User: How can a nanobody grip a helical surface where greasy side chains sit among many charged ones? The target is a DUF309 domain-containing protein from a Marinimicrobia bacterium.

Target sequence: MTKEEKLFNKGIIAFNNRQFYDAHEFWEDLWLNYKLEDAKFVQGLIQLAVSYFHFFNKNLNGARSMMKKCLTKFEPYQRVRGVDVISLKTQIIRVQNYFNEIEDTSIIEDSYIIILKVIHE

Starting nanobody: QVQLVESGGGLVQAGGSLRLSCTASGRSFSDYAMAWFRQAPGKERDRVSAIGNILGRTWYHDSVKGRFTISRDNAKNTVYLQMNSLKPEDTAVYYCAAITVDDSGDGGRKEYWGQGTQVTVSS

Structure prediction before any mutation:
């Protein structure tokens, strides 16, 4: 497994364990150090992680802003690196609507915390 | 789409300090990760430091940790490199780089480079 692939996978693992700051670090290292054809997708993942990072640090405005930005980054993709981006965009829209409806960050049901599935064919 | 102008280089005695600045023209400075690279004669260009655009995370090459500090001021479209305790081995041309994604194209990574500023550290 290449250093590039390791960084991507570490980000996925960290994100799914709700280590959102760590996920952002792994994916940021990936897009800063490698000349990626899918850099926009990776930056979308960084923004998604940072949205939840802001949420759990009681920054609802930052969470809303980053969720909106990541949705824009994912727009041209259907499937990248084994991730079903069509499904991911649907999940992001659901979370975005939730963040826009609530008044504070005190409670979130687990169903609003996205789990990234990587399936290679 | 962005132009970068470095300043602040020059000649300095070992142990001295310099502050490099890089001012970006154009829009959306807050969308760029910023980095400083250096290239000494006969050497490859190496990344010295970088600062992220999303949470402001910083990186330092091991050879400059504790001596150099990167910072950015998004209101002034400027990234800085404060260089303290300078050594002759820090002598190089220092380049500012801006790193982003191509939002209008295929989503690839884009790099923009300045012209460089010479730093010479004499013993």
């Amino acid at each position: 497994m290449t250093k590039e692939e390791k960084l991507f996978n570490k980000g996925i693992i960290a994100f799914n364990n709700r280590q959102f700051y760590d996920a952002h670090e792994f994916w940021e290292d990936l897009w800063l150090n490698y000349k990626l054809e899918d850099a926009k997708f990776v930056q979308g993942l960084i923004q998604l992680a940072v949205s939840y990072f802001h949420f759990f640090n009681k920054n609802l405005n930052g969470a809303r802003s980053m969720m909106k930005k990541c949705l824009t980054k994912f727009e041209p993709y259907q499937r990248v690196r084994g991730v079903d981006v069509i499904s991911l965009k649907t999940q992001i829209i659901r979370v975005q609507n939730y963040f826009n409806e609530i008044e504070d960050t005190s409670i979130i049901e687990d169903s609003y915390i996205i789990i990234l599935k990587v399936i290679h064919e | 789409q962005v132009q970068l102008v470095e300043s602040g280089g020059g000649l300095v005695q070992a142990g001295g300090s310099l502050r490099l600045s890089c001012t970006a023209s154009g829009r959306s400075f807050s969308d760029y990760a910023m980095a400083w690279f250096r290239q000494a004669p006969g050497k490859e260009r190496d990344r010295v430091s970088a600062i992220g655009n999303i949470l402001g995370r910083t990186w330092y090459h091991d050879s400059v940790k504790g001596r150099f500090t990167i910072s950015r001021d998004n209101a002034k479209n400027t990234v800085y490199l404060q260089m303290n305790s300078l050594k002759p081995e820090d002598t190089a041309v220092y380049y500012c780089a801006a790193i982003t994604v191509d939002d209008s194209g295929d989503g690839g990574r884009k790099e923009y480079w300045g012209q460089g500023t010479q730093v010479t550290v004499s013993s």

Reply: It has to cover nonpolar patches without stranding nearby charges away from water. The target offers Trp31, Leu32 and a patch around Val50, alongside acidic Glu25, Glu28 and Asp29 and basic Lys40. All structures and outcomes here are computed, not measured, with each effect drawn from comparing predicted interfaces. Numbering runs sequentially along each chain, not by an antibody scheme. Substitutions are always in the binder, and each variant is built on and compared with the running best.

User: Determine whether predicted binding rises after R57A, I99L, R109V and E111Y.

Reply: No, it falls sharply, and no reliable complex is predicted. In the starting design, the binder's Arg57 forms salt bridges with the target's Glu25, Glu28 and Asp29. Its Ile99 rests on target Trp31 and Leu32, whose backbone takes hydrogen bonds from its Arg109. Disturbing all this together may be too much, but no single substitution can be blamed.

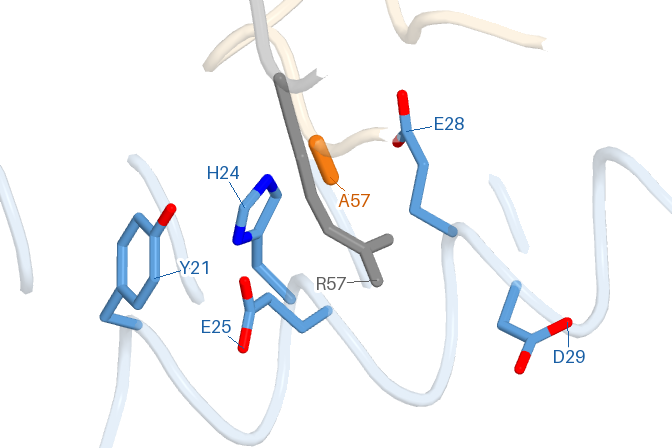
R57A beside target Tyr21, His24, Glu25, Glu28 and Asp29, with the old side chain gray, the new one orange and the target's residues blue. Throughout, dashed lines are the polar contacts of just the one model drawn; a bond that most other predictions lack is treated as absent in the text.

User: After G52A, L55F, R57K and D103S, is the binder expected to bind more or less avidly?

Reply: Far less avidly, it seems, with no dependable placement. The binder's Leu55 normally nestles against target Tyr21, His24, Val50 and Phe53, where a rigid ring may fit poorly. Lysine keeps the charge at 57, but serine at 103 cannot make the salt bridge to target Lys73.

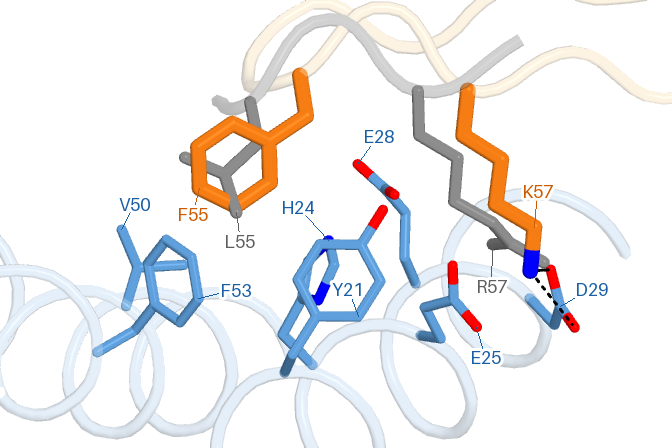
L55F and R57K near target Tyr21, His24, Glu25, Glu28, Asp29, Val50 and Phe53.

User: What's the predicted binding outcome of G52R and R57N?

Reply: A large reduction, leaving the docking uncertain. The binder's Gly52 only grazes target Glu28, and an arginine there may crowd CDR2 despite its complementary charge. Asparagine at 57 is also shorter than the arginine that lies along target His24 and Glu25.

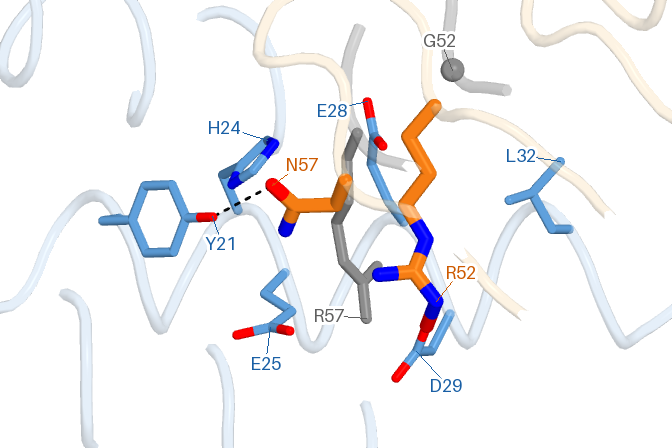
R57N and G52R near target His24, Glu25, Glu28, Asp29 and Leu32.

User: Determine whether modelled binding rises after L55P, D103A and G107I.

Reply: No, it drops steeply, and no trustworthy structure emerges. Proline removes the leucine from the target's Val50 patch, and alanine removes the charge facing target Lys73. The binder's Gly107 hydrogen-bonds backbone to backbone with target Ala39 and Lys40, a close approach that isoleucine could obstruct.

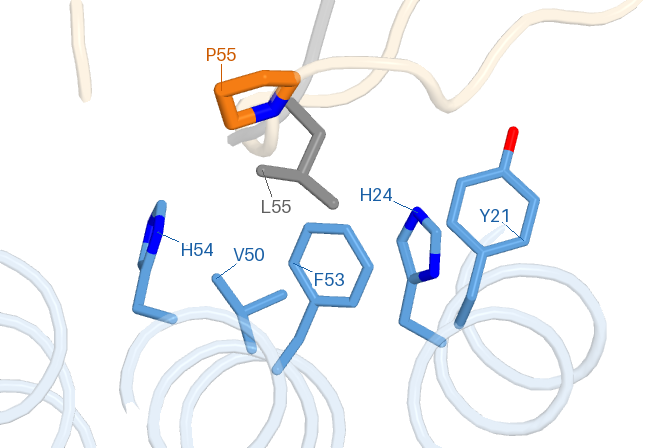
L55P near target Tyr21, His24, Val50, Phe53 and His54.

User: After D103Y and G108L, does the binder bind more or less avidly in the prediction?

Reply: Much less avidly, it seems, with no clear binding geometry. The binder's Asp103 pairs with target Lys73 and makes a backbone hydrogen bond to Lys40, while its Gly108 skims the target's Leu36, Glu37 and Ala39. Lost charge or added bulk could each unsettle CDR3.

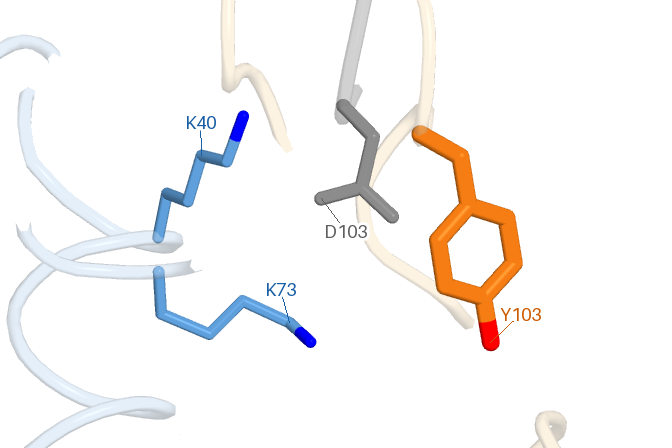
D103Y near target Lys40 and Lys73.

User: What's the computed binding outcome of R57F and G108R?

Reply: An improvement, so this variant becomes the running best. The binder's Phe57 gives up arginine's salt bridges and instead lies against target Glu25, Glu28, Asp29 and Leu32, while its Arg108 gains a salt bridge to target Glu37. Binder Ala50 and Trp59 also pick up packing on target Leu32 and Asn33, respectively. The credit cannot be divided, but the acidic patch evidently does not demand a positive partner, perhaps because a ring can cover the side chains' carbon stems.

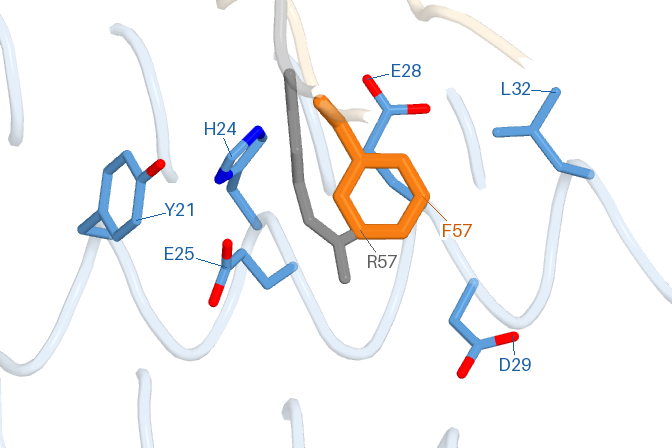
R57F near target His24, Glu25, Glu28, Asp29 and Leu32.

User: Determine whether predicted binding rises after D106H, R108G and R109T.

Reply: Yes, it rises, and all three carry forward. Restoring the binder's Gly108 trades the salt bridge with target Glu37 for a hydrogen bond between backbones. Its Thr109 gives up arginine's hold on target Trp31 and Leu32, packing on Lys35 and hydrogen-bonding to the Leu36 backbone. Its His106 makes a backbone hydrogen bond to target Tyr77, where aspartate merely brushed Glu37. Smaller residues at 108 and 109 may let CDR3 lie snugly along the target's loop.

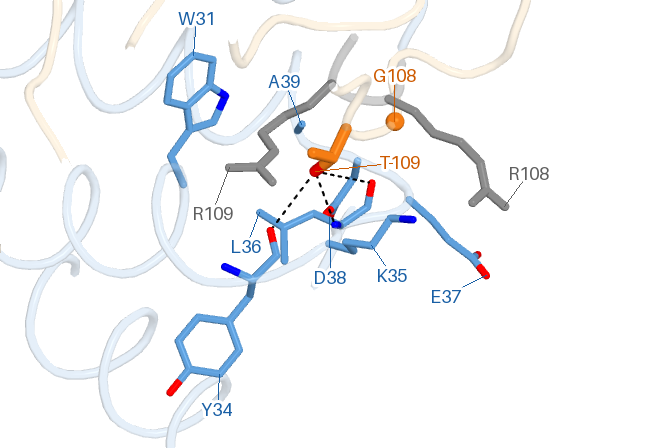
R109T and R108G near target Trp31 and the stretch from Tyr34 to Ala39.

User: After A33G, T58P, V101I and D103E, is the binder expected to bind more or less avidly?

Reply: More avidly, it seems, making this the running best. The binder's Ile101 keeps valine's contacts with target Trp31, Ala39 and Lys40 and extends to Gln43 and Lys73. Its Glu103 preserves the salt bridge that Asp103 now makes with target Lys40. Gly33 loosens the binder's touch on target Trp31, and position 58 has no lasting contact before or after. Fuller packing is plausible, but no substitution is isolated.

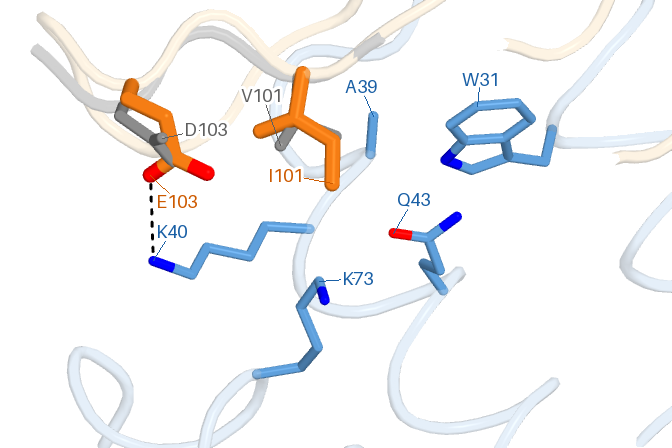
V101I and D103E near target Trp31, Ala39, Lys40, Gln43 and Lys73.

User: What's the predicted binding outcome of F57Y, I99V, G108S and T109V?

Reply: A large reduction, with no credible arrangement of the chains. Tyrosine adds a hydroxyl to the ring now facing target His24, Glu25 and Glu28, and valine shortens the binder's reach toward Trp31 and Leu32. At 109, valine lacks the hydroxyl that probably helps threonine bond to the target's backbone. These small changes may add up.

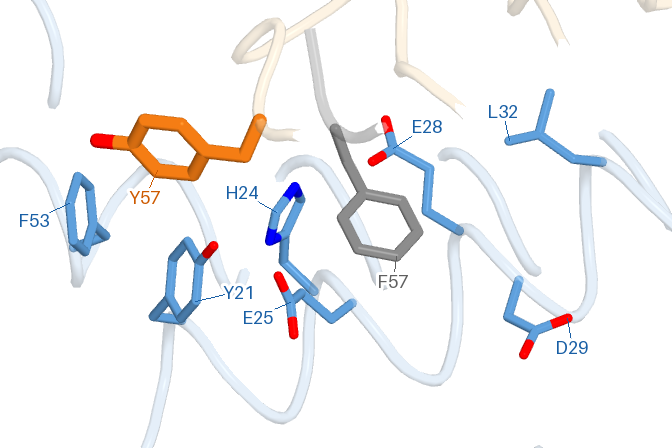
F57Y near target Tyr21, His24, Glu25, Glu28, Asp29 and Leu32.

User: Determine whether modelled binding rises after G33N, I51S, L55K and F57V.

Reply: No, it falls heavily, and the binder's position is unresolved. Lysine brings a charge to the target's largely nonpolar Val50 patch, and valine removes the ring lying on Glu25 and Glu28. The binder's Gly33 and Ile51 have only glancing contacts, though replacing them could affect loop shape.

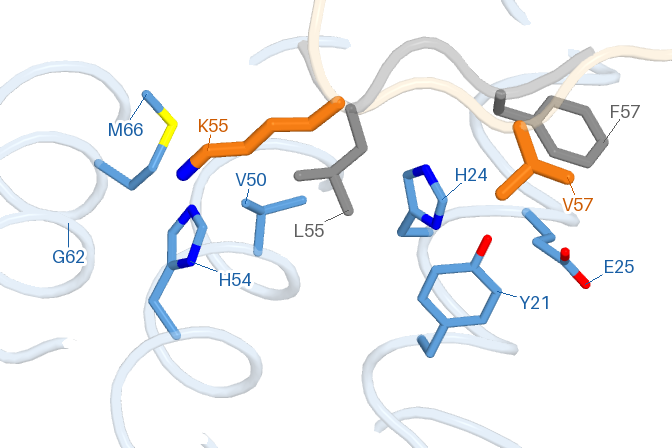
L55K and F57V, laid onto the earlier design's pose, near target Tyr21, His24, Glu25, Val50 and His54.

User: After T100G, S104A and H106G, does the binder bind more or less avidly in the prediction?

Reply: Apparently neither; binding looks unchanged, and the running best stays. Binder position 100 just brushes target Trp31 either way, and 104 makes no consistent contact. Gly106 loses the backbone hydrogen bond to target Tyr77, while binder Glu103 gains packing on Lys40. These three original side chains seem to contribute little.

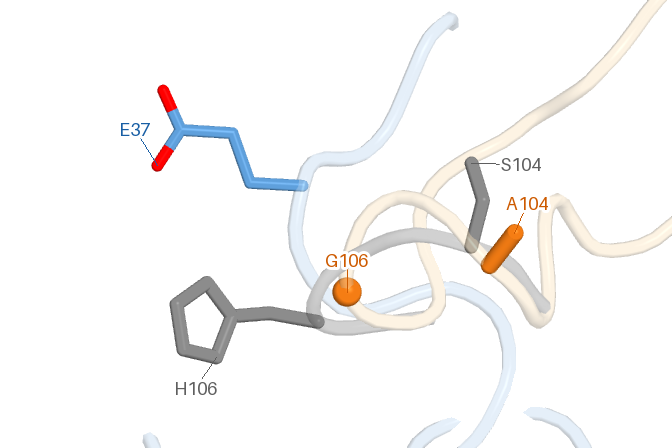
H106G and S104A near target Glu37.

User: What's the computed binding outcome of I101V, G105N, H106G and E111L?

Reply: No meaningful shift, so none is kept. The binder's Val101 loses target Gln43 and Lys73 but holds Trp31, Ala39 and Lys40, which suggests that isoleucine's extra reach is optional. Here its Gly106 retains the backbone bond to target Tyr77, so that bond needs no histidine. Binder positions 105 and 111 have no persistent contacts.

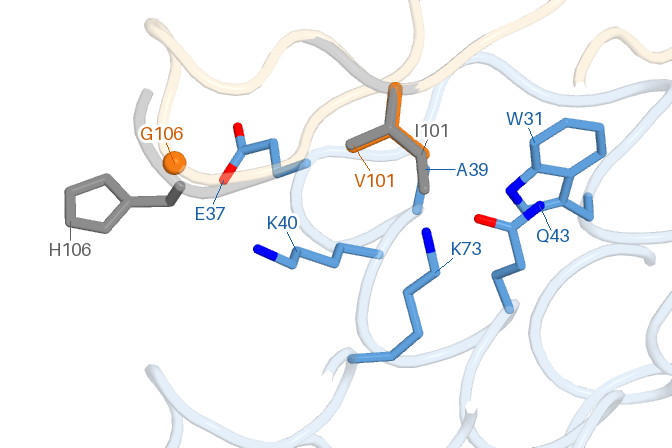
I101V and H106G near target Trp31, Glu37, Ala39, Lys40, Gln43 and Lys73.

User: Determine whether predicted binding rises after G52L, N53F, F57Y and I101D.

Reply: No, it drops sharply, leaving no reliable complex. Aspartate puts a charge where the binder's Ile101 covers target Trp31 and Ala39, which may be costly even with lysines nearby. The other substitutions all enlarge CDR2 near target Glu28, so crowding is another candidate.

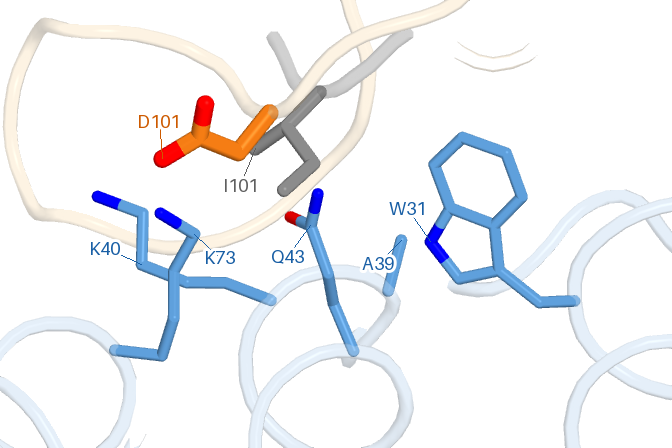
I101D near target Trp31, Ala39, Lys40, Gln43 and Lys73.

User: After G33L, N53S and T100R, is the binder expected to bind more or less avidly?

Reply: Far less avidly, it seems, with no dependable docking. The binder's Gly33, Asn53 and Thr100 each touch target Trp31 only lightly, so lost contacts do not explain this. Leucine and arginine may simply find no room beside the tryptophan.

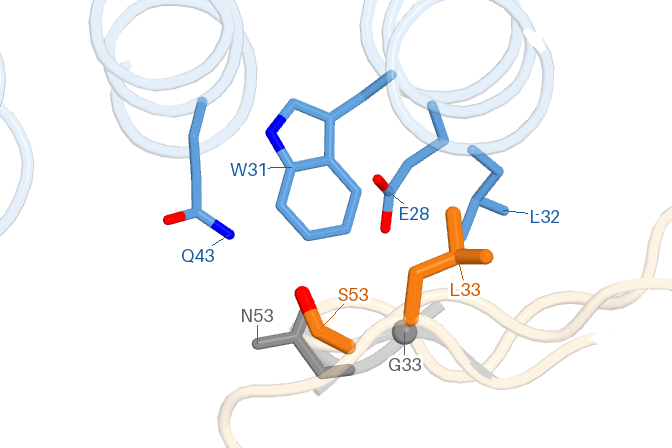
G33L and N53S, laid onto the earlier design's pose, near target Glu28, Trp31, Leu32 and Gln43.

User: What's the predicted binding outcome of G33S, I54L, F57Y and G107W?

Reply: A large reduction, and the placement is uncertain. Tryptophan at 107 may block the binder's backbone from pairing with target Ala39 and Lys40. Leucine also reshapes the side chain that sits on target Gln43, Ile46 and Val50, and with four substitutions the cause stays open.

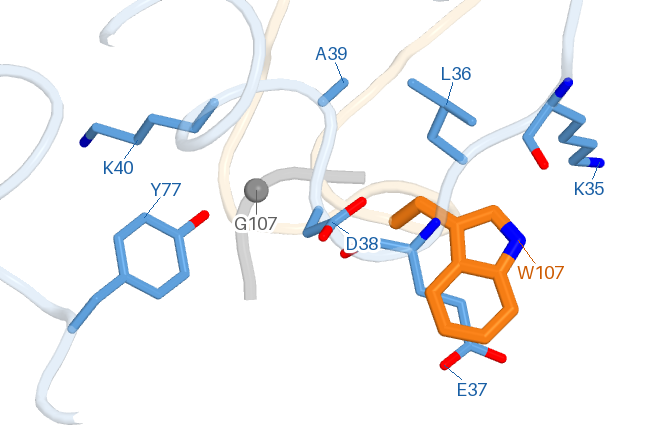
G107W, laid onto the earlier design's pose, near the target's Lys35 to Lys40 stretch and Tyr77.

User: Determine whether modelled binding rises after L55N, W59F and G107A.

Reply: No, it falls steeply, with no trustworthy structure to inspect. Asparagine is about leucine's size but polar, a likely mismatch for target Val50 and Phe53. Phenylalanine shrinks the binder's ring against target Asp29 and Asn33, and even a methyl at 107 might hinder the backbone pairing.

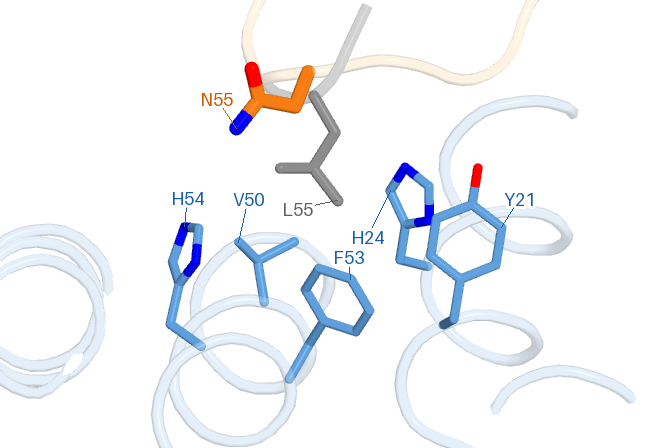
L55N, laid onto the earlier design's pose, near target Tyr21, His24, Val50, Phe53 and His54.

User: After N53Q, F57Y, W59Q and G108R, does the binder bind more or less avidly in the prediction?

Reply: Less avidly, it seems. The binder's Gln53 gains hydrogen bonds to target Glu28 and Gln43, its Gln59 swaps packing for hydrogen bonds with Asp29 and Asn33, and its Arg108 rests on Glu37. However, Tyr57 keeps only target Glu25 among phenylalanine's partners, and the binder's Ala50 and Ile54 lose target Leu32 and Ile46, respectively. The new polar contacts apparently do not repay the lost packing.

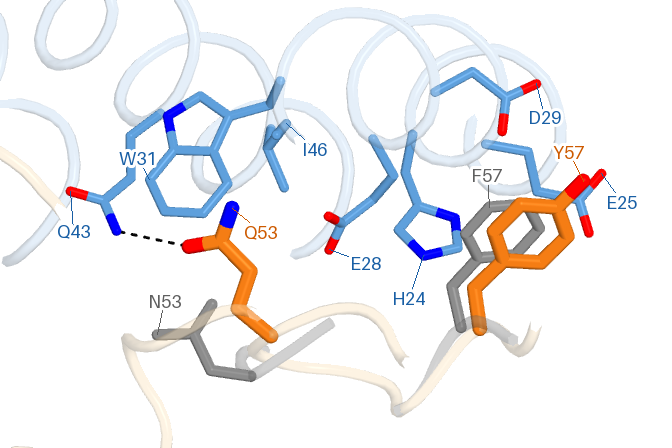
F57Y and N53Q near target His24, Glu25, Glu28, Asp29, Trp31, Gln43 and Ile46.

User: What's the computed binding outcome of L55T and E103D?

Reply: A large reduction, with no clear binding geometry. Aspartate at 103 already pairs with target Lys40 in an earlier running best, so suspicion falls mainly on the binder's Thr55. It is shorter and more polar than leucine, and probably covers target Tyr21, His24, Val50 and Phe53 poorly.

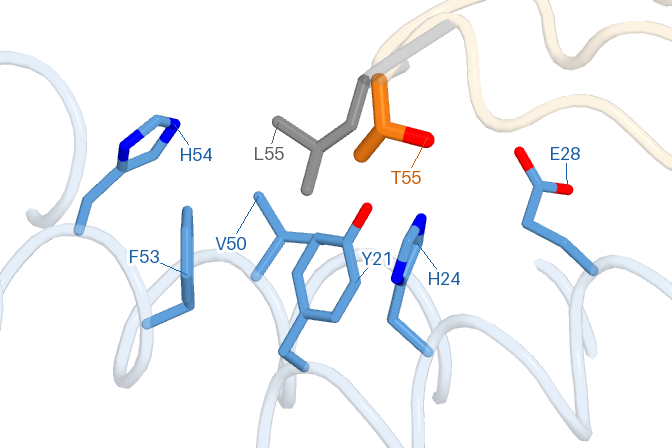
L55T, laid onto the earlier design's pose, near target Tyr21, His24, Val50, Phe53 and His54.

User: Which design is best overall, and what does this target want?

Reply: The best carries A33G, R57F, T58P, V101I, D103E, D106H and R109T. It is predicted to bind far better than the start, with a well-defined modelled interface.

Final nanobody: QVQLVESGGGLVQAGGSLRLSCTASGRSFSDYGMAWFRQAPGKERDRVSAIGNILGFPWYHDSVKGRFTISRDNAKNTVYLQMNSLKPEDTAVYYCAAITIDESGHGGTKEYWGQGTQVTVSS

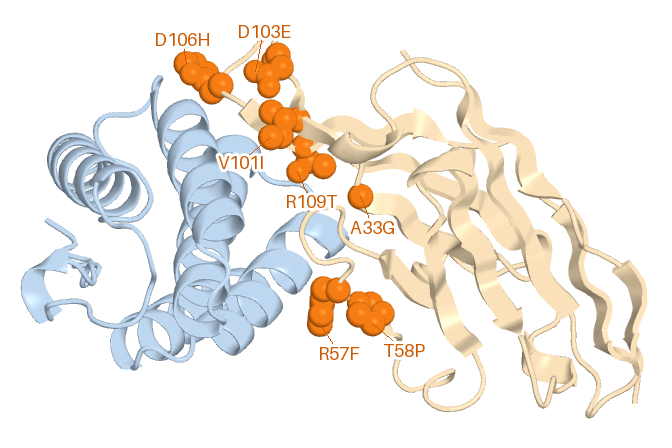
The whole final complex, with the target pale blue, the binder pale orange and the side chains that differ from the start as orange spheres.

The predictions favor nonpolar packing from CDR2: binder Ile54 and Leu55 on the target's Val50 patch, Phe57 across His24, Glu25 and Glu28, and Trp59 against Asp29 and Asn33. The binder's framework Arg47 adds hydrogen bonds at target Asn33.

In CDR3, they favor Ile99 and isoleucine or valine at 101 against target Trp31, an acid at 103 for Lys40, and Gly107 and Thr109 bonding to the target's backbone from Tyr34 to Lys40. Binder positions 100, 104, 105, 106 and 111 tolerate the substitutions seen in the variants with unchanged predicted binding.

They disfavor replacing the binder's Leu55, Gly52 or Gly107, placing tyrosine at 57 or aspartate at 101, and going beyond alanine's size at 33. Each warning comes from combined substitutions and remains an inference. Overall, the predictions favor close packing and backbone pairing over simply matching the target's charges.